Side-chain changes in a minibinder directed at 6,7-dimethyl-8-ribityllumazine synthase

The target was 6,7-dimethyl-8-ribityllumazine synthase from an Actinomycetota bacterium.

Target sequence: MHGPNDGLSNVKVDGSGMRFGILCATFNFDIVDALRIGAVQGFTNHGVAAKDIHTIWVPGAFELPVAALALAKSGKVDAVVALGAVIRGDTPHFEYVSGEAASGLQQAALQSGIHVAFGVLTVNTLQQALDRCGTEGNKGEEAAIGAIMTVQALKEIAAL

Starting binder sequence: FDRADIEQMYERGKPLARRARRQPIWRKVFEQTFSAFKKAVRDQGLEEEFADAIEEVKRIYRGQ

Predicted structure:
């Protein structure tokens, strides 16, 4: 006998009582807004109250790390979801922006002890970004669900 | 989605509808966001208040 997810079928994604920040880079607005919609749906479909979701916009992906650290250190959230879209040929200095955003977001999580979920699209084409921010395979939704699961895991660790 | 989200979805939905009419690669993103807008309106019981807004976004997308 084999259950779905091999033992994870008994682990419920349950965001009730949790608080989240969503950080959105304004560059590539319509893509990032579609990711944000997915993230909110991911949270609310898994028990997170709308009043416990805080959304903040910054100019671009390069600004996400400082905002994430500030929000993570604020005491107001249990995790942060950072959303952006970095598209080769569209975003100036693509490799620099994508690398610095990823590194900075990881540093924000490690410095604060608060999970920072990485929902920044780093893709080679506009079509690739559009394929990842719709109703199926939405990377914002995936980041939100992953954030709930990570908060659950961190609570289990704290209770050992 | 709350009322503030619904108002933002309406205001941003208008230029996105225009973009999706002109550029087909944006149509699925427009459809997602417009569906979320209509659902949020319905979930908040604001259908009468936002009926004209919904029709306006449709009209923009159709080019009418």
């Amino acid at each position: 006998m084999h259950g779905p997810n091999d033992g994870l079928s008994n682990v419920k994604v349950d965001g009730s009582g949790m608080r989240f920040g969503i950080l959105c880079a304004t560059f590539n607005f319509d893509i990032v807004d579609a990711l944000r919609i997915g993230a909110v749906q991911g949270f609310t479909n898994h028990g997170v109250a709308a009043k416990d979701i805080h959304t903040i916009w910054v100019p671009g992906a390069f600004e996400l790390p400082v905002a994430a650290l500030a929000l993570a250190k604020s005491g107001k959230v249990d995790a942060v979801v950072a959303l952006g879209a970095v598209i080769r040929g569209d975003t100036p200095h693509f490799e620099y922006v994508s690398g610095e955003a990823a590194s900075g977001l990881q540093q924000a999580a490690l410095q604060s002890g608060i999970h920072v979920a990485f929902g920044v699209l780093t893709v080679n084409t506009l079509q690739q970004a559009l394929d990842r921010c719709g109703t199926e395979g939405n990377k914002g939704e995936e980041a939100a669900i992953g954030a709930i699961m990570t908060v659950q895991a961190l609570k289990e660790i704290a209770a050992l | 989605f709350d009322r503030a989200d619904i108002e933002q979805m309406y205001e941003r939905g208008k230029p996105l509808a225009r973009r999706a009419r002109r550029q087909p690669i944006w149509r699925k993103v427009f459809e997602q966001t417009f569906s979320a807008f209509k659902k949020a309106v319905r979930d908040q019981g604001l259908e009468e208040e936002f009926a004209d807004a919904i029709e306006e976004v449709k009209r923009i997308y159709r080019g009418q």

Every structure was computed, and the effect of each change was inferred from a scored prediction of the interface, not measured.

(1) The first candidate changed binder Leu16 to Ala and Thr33 to Asp, and was inferior by the score. Neither design could be placed reliably on the target, so contacts offered no explanation. The starting sequence remained the incumbent.

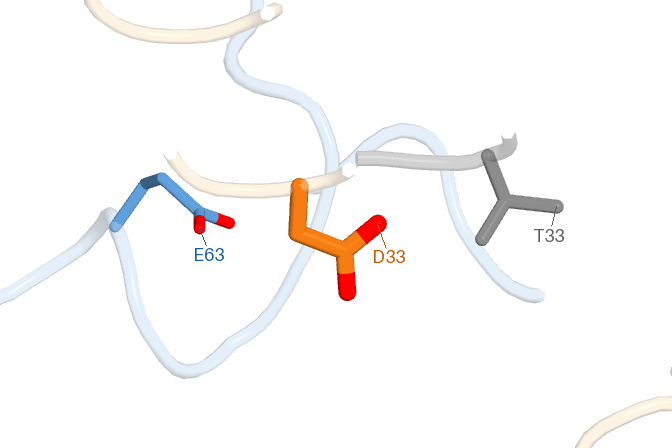
Thr33 to Asp near target Glu63, with the old binder laid onto the new pose; in all close-ups the old side chain is gray, the new one orange and target residues blue. Dashes in these pictures mark polar contacts in a single prediction; the text follows the consensus of the predictions, so the two can differ.

(2) Changing Pro15 to Arg was predicted to boost binding, and this candidate became the incumbent. A credible pose emerged, with Arg15 lying against target Phe29 and forming a salt bridge with target Asp30. Removing a proline may also have steadied the binder's first helix.

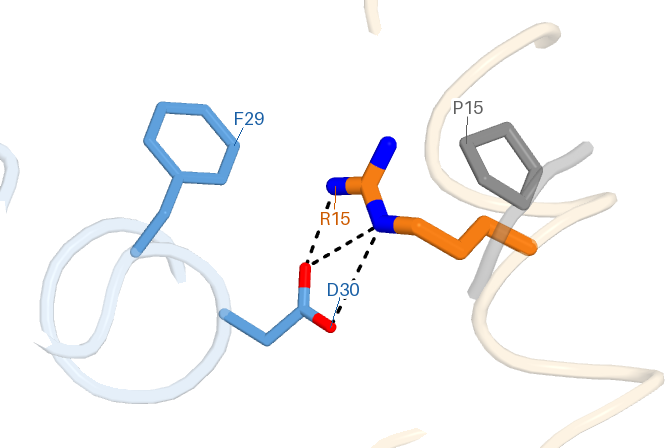
Pro15 to Arg, with target Phe29 and Asp30.

(3) With Leu16 to Asp and Ile25 to Lys, predicted affinity decreased sharply, the pose became uncertain, and the pair was discarded. Leu16 had rested on target Asp30, and Ile25 on target Leu126, Gln127 and Leu130. Repulsion between aspartates, or a charge on a largely nonpolar patch, could have been responsible.

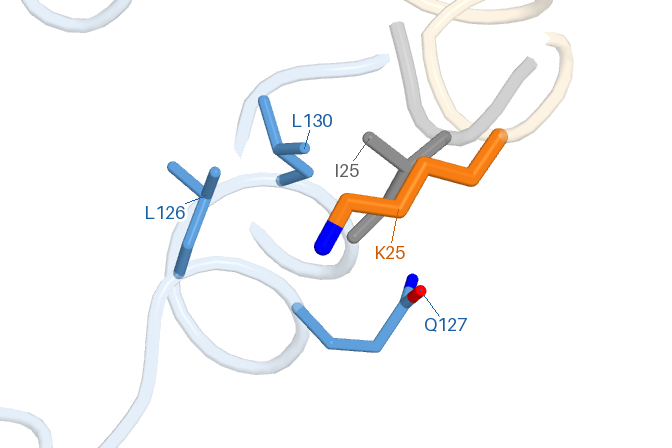
Ile25 to Lys, laid onto the earlier design's pose, with target Leu126, Gln127 and Leu130.

(4) Phe1 to Val with Arg12 to Val made the modelled interaction much weaker, and the incumbent stood. No dependable pose remained. Phe1 had covered target Ile37, Val40 and Gln41, while Arg12 had touched target Phe29 and paired with target Asp33. The short valines may have preserved too little of either contact.

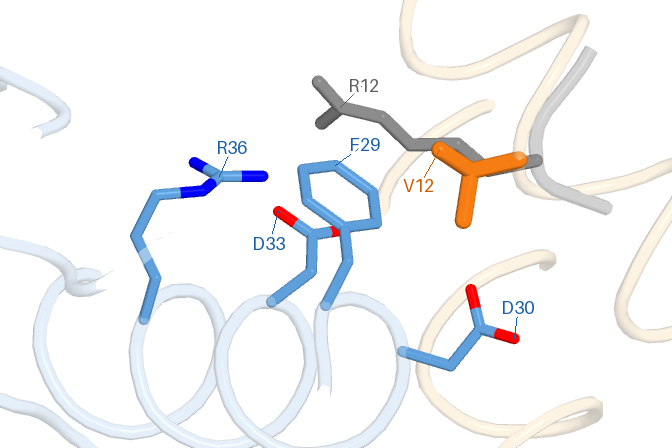
Arg12 to Val, with target Phe29, Asp30, Asp33 and Arg36.

(5) Gln32 to Phe and Thr33 to Val, both in the binder's second helix, greatly increased predicted affinity and were carried forward. Phe32 kept the glutamine's contacts with target Gly134 and Thr135 and also reached target Ala34 and Ile37. Val33 added Ala34 to the threonine's contact with Ile37. Better nonpolar coverage of this target helix probably helped, although the two contributions could not be separated.

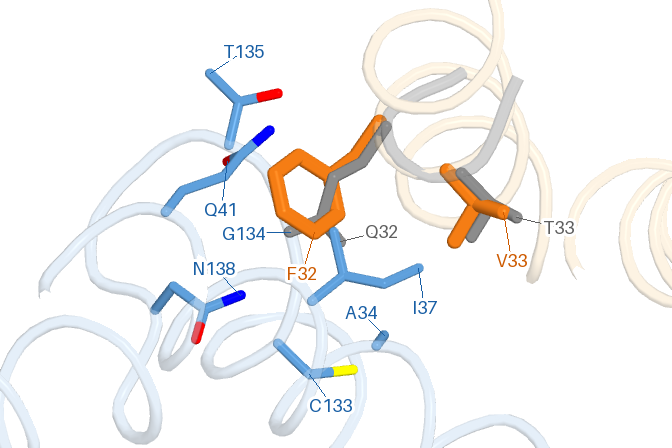
Gln32 to Phe and Thr33 to Val, with target Ala34, Ile37, Gly134, Thr135 and neighbours.

(6) Phe1 to Ile was predicted to be tolerated, with essentially no change, and was not adopted. The phenylalanine had met target Ile37 and Val40, whereas the isoleucine only grazed target Ala50. The terminal ring therefore appeared dispensable.

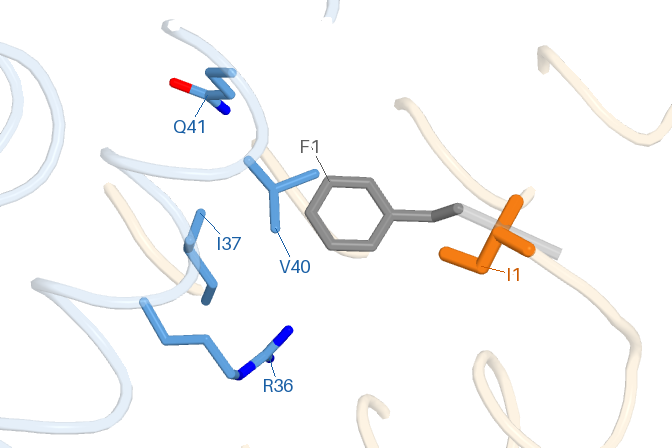
Phe1 to Ile, with target Arg36, Ile37, Val40 and Gln41.

(7) Changing Ile25 to Ala and Phe32 to Val was predicted to diminish binding, so the incumbent was kept. Val32 retained the ring's partners, but Ala25 lost target Leu126 and scarcely reached target Gln127 and Leu130. Binder Val29 lost target Leu130 and Cys133, and binder Val33 lost target Ala34. The second helix seemed less well seated, despite a new salt bridge from binder Lys28 to target Asp131.

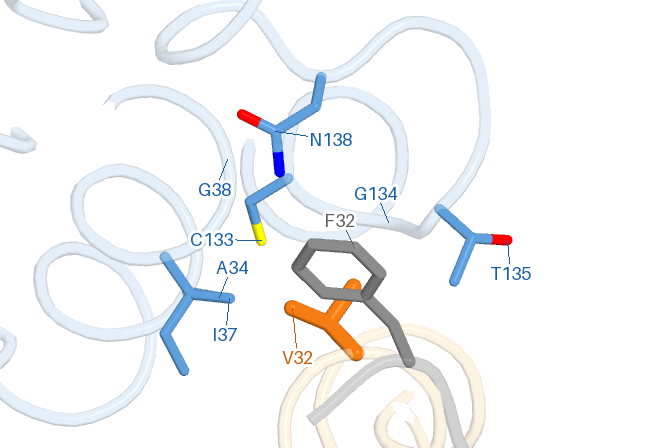
Phe32 to Val, with target Ala34, Ile37, Gly134, Thr135 and neighbours.

(8) The candidate carrying Arg12 to Glu and Val33 to Asp was far inferior by the score and was rejected. Its placement was uncertain. In the incumbent's pose, Glu12 would face its former salt-bridge partner, target Asp33, with a like charge. Binder Asp33 would press a carboxylate against nonpolar target Ala34 and Ile37. Either mismatch might have sufficed.

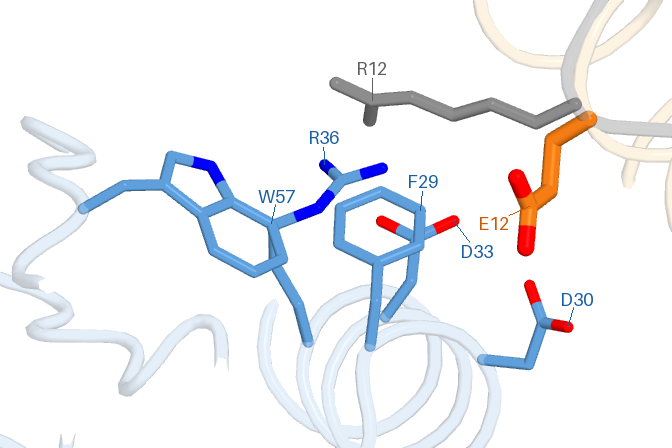
Arg12 to Glu, laid onto the earlier design's pose, with target Phe29, Asp30, Asp33, Arg36 and Trp57.

(9) Phe1 to Tyr with Val29 to Phe was predicted to be severely damaging and was dropped. Tyr1 kept target Val40 but lost Ile37. Binder Phe29 spread beyond target Leu130 and Cys133 onto Asp30, Ile31 and Ala34. Binder Ala36 gained target Ile37, but binder Trp26 lost target Asp30 and Ile31, and Val33 lost target Ala34. The ring at position 29 may have crowded out its neighbours.

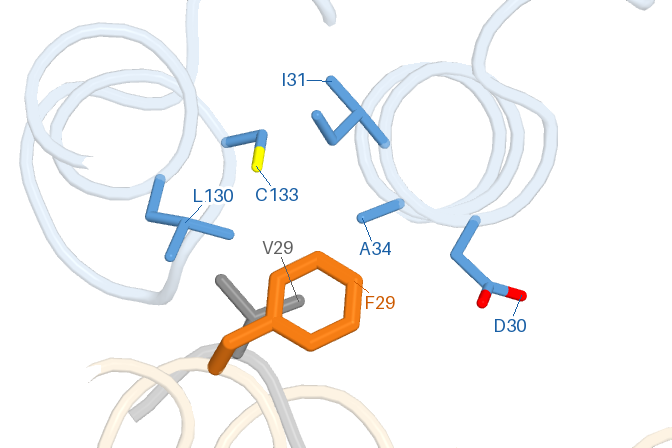
Val29 to Phe, with target Asp30, Ile31, Ala34, Leu130 and Cys133.

(10) On changing Phe1 to Gln and Arg12 to Leu, the modelled interaction became stronger, giving a new incumbent. Gln1 left target Ile37 and Val40 and merely brushed Ile53. Leu12 lay on target Asp30 and Asp33, giving up the arginine's salt bridge but also its proximity to positively charged target Arg36. Binder Phe32 lost target Ala34, yet the first helix gained contacts: Asp5 paired with target Arg36, Gln8 hydrogen-bonded to target Asp33, and Met9 met target Ile37. This closer fit may explain the gain, though neither change was tested alone.

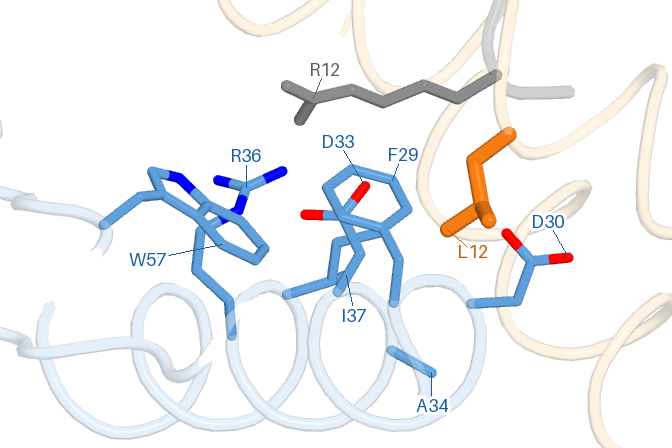
Arg12 to Leu, with target Phe29, Asp30, Asp33, Arg36 and neighbours.

(11) Phe32 to Leu with Ala36 to Gln markedly decreased predicted affinity, and neither was retained. Leu32 kept target Gly134 and Thr135 but lost Ile37 and Gln41. Gln36 leaned on target Ile37, which the alanine had hardly touched, and binder Met9 lost that residue. A smaller side chain at 32, crowding from 36, or both may have disrupted this packing.

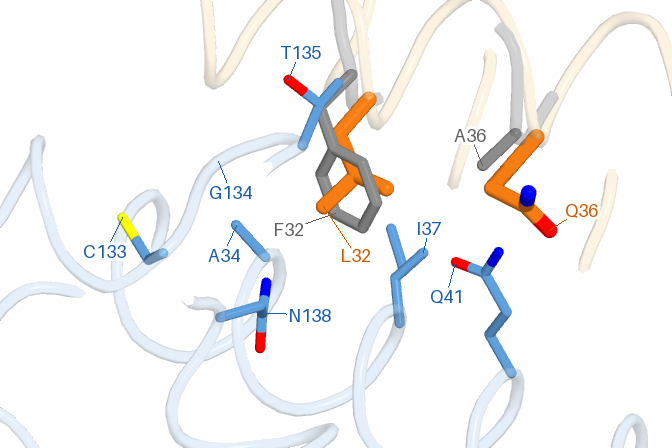
Phe32 to Leu and Ala36 to Gln, with target Ile37, Gln41, Gly134, Thr135 and neighbours.

(12) Arg15 to Phe was inferior by the score, so the arginine stayed. The ring lay against target Asp30 but could not form the salt bridge, and contact with target Phe29 was lost. This single change suggested that positive charge and long reach mattered here.

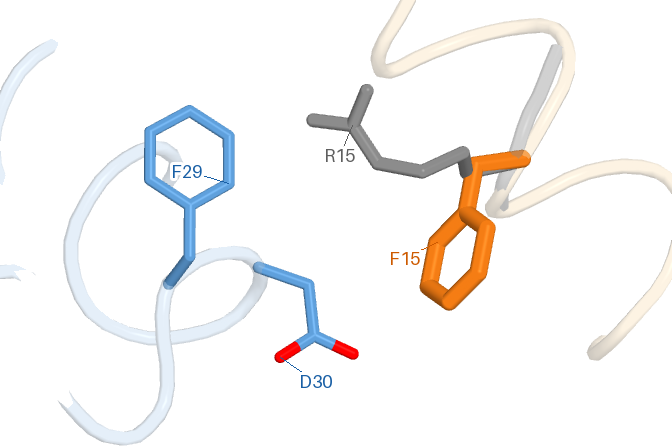
Arg15 to Phe, with target Phe29 and Asp30.

(13) Changing Asp5 to Glu left predicted affinity about level, and the incumbent was retained. Both acids formed a salt bridge with target Arg36, which apparently accommodated either length.

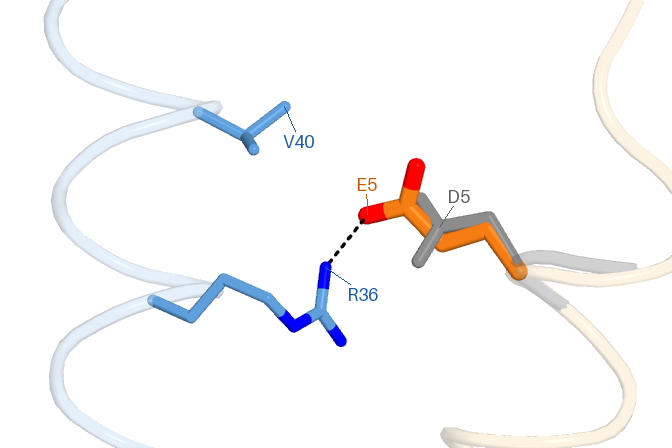
Asp5 to Glu, with target Arg36 and Val40.

(14) Ile25 to Val made little difference to the modelled interaction and was not taken up. Valine lost target Leu126 but still packed against target Gln127 and Leu130, suggesting that those two contacts were sufficient.

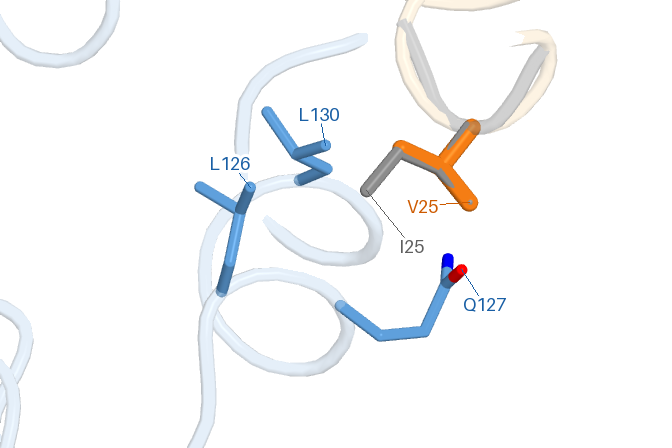
Ile25 to Val, with target Leu126, Gln127 and Leu130.

(15) Gln1 to Ala with Arg15 to Tyr was predicted to diminish binding greatly and was set aside. Position 1 remained marginal, skimming target Ala50 instead of Ile53. Tyr15 traded the salt bridge with target Asp30 for a hydrogen bond and packing, and lost target Phe29. Binder Leu16 also slipped off Asp30. In view of candidate 12, losing the arginine was the likelier cause.

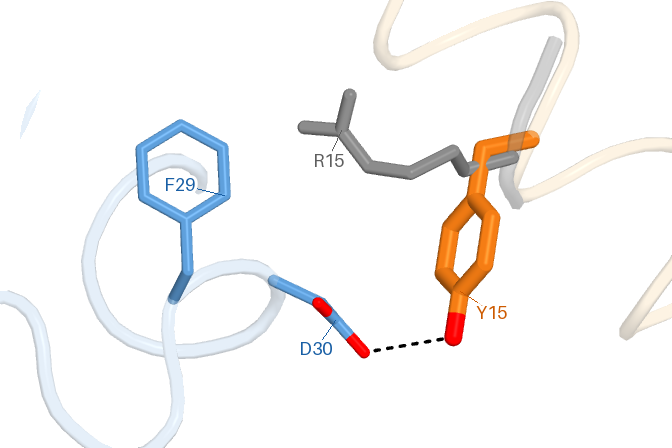
Arg15 to Tyr, with target Phe29 and Asp30.

(16) With Gln8 to Val and Val29 to Ala, the modelled interaction grew far weaker, and the incumbent stood. Val8 could not keep the hydrogen bond to target Asp33, Ala29 made only glancing contact with target Leu130 and Cys133, and binder Phe32 lost target Gln41. Both helices probably loosened, and new contacts from binder Lys28 to target Thr135 and Glu136 did not compensate.

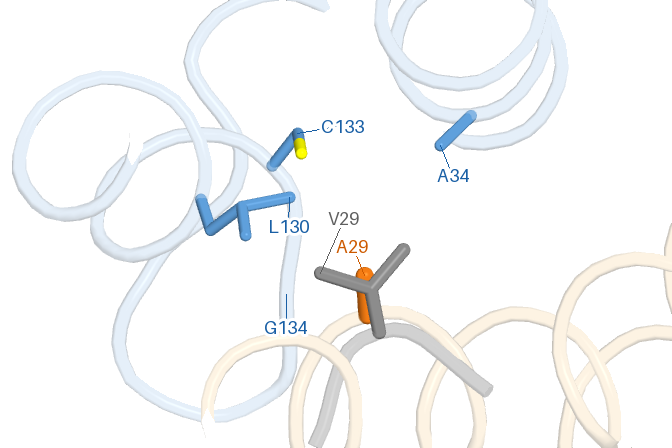
Val29 to Ala, with target Ala34, Leu130, Cys133 and Gly134.

The best design was candidate 10, which carried Gln1, Leu12, Arg15, Phe32 and Val33. It was far superior to the start by the score, and its interface was predicted with confidence.

Final binder sequence: QDRADIEQMYELGKRLARRARRQPIWRKVFEFVFSAFKKAVRDQGLEEEFADAIEEVKRIYRGQ

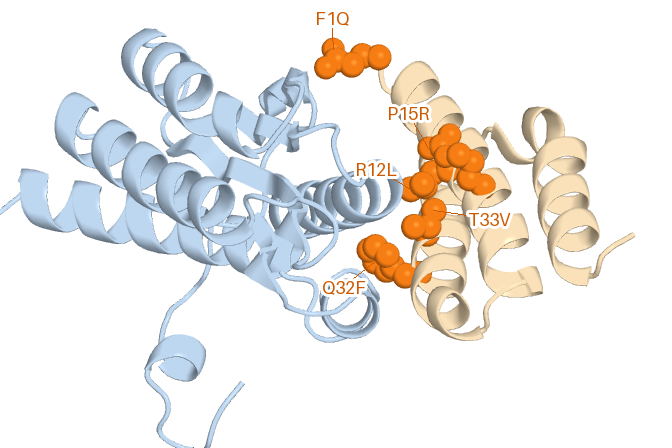
The final complex, with the target pale blue, the binder pale orange and side chains differing from the start as orange spheres.

The predictions favored a first helix matched to the target's charges: Asp or Glu at 5 for target Arg36, Gln8 for target Asp33, and Arg15, alongside Arg19, for target Asp30. Binder Met9, Leu12 and Leu16 supplied the packing between them, while position 1 appeared to contribute little.

On the second helix, they favored closely fitted nonpolar side chains. Ile or Val at 25, Trp26 and Val29 covered the patch around target Leu130, Phe32 spanned target Ile37, Gln41, Gly134 and Thr135, and Val33 met target Ala34 and Ile37.

The predictions disfavored an aromatic replacement for Arg15. On the less certain evidence of paired changes, they also disfavored acids at 12, 16 or 33, Val at 8 or 12, Lys or Ala at 25, Phe or Ala at 29, smaller side chains at 32, and Gln at 36.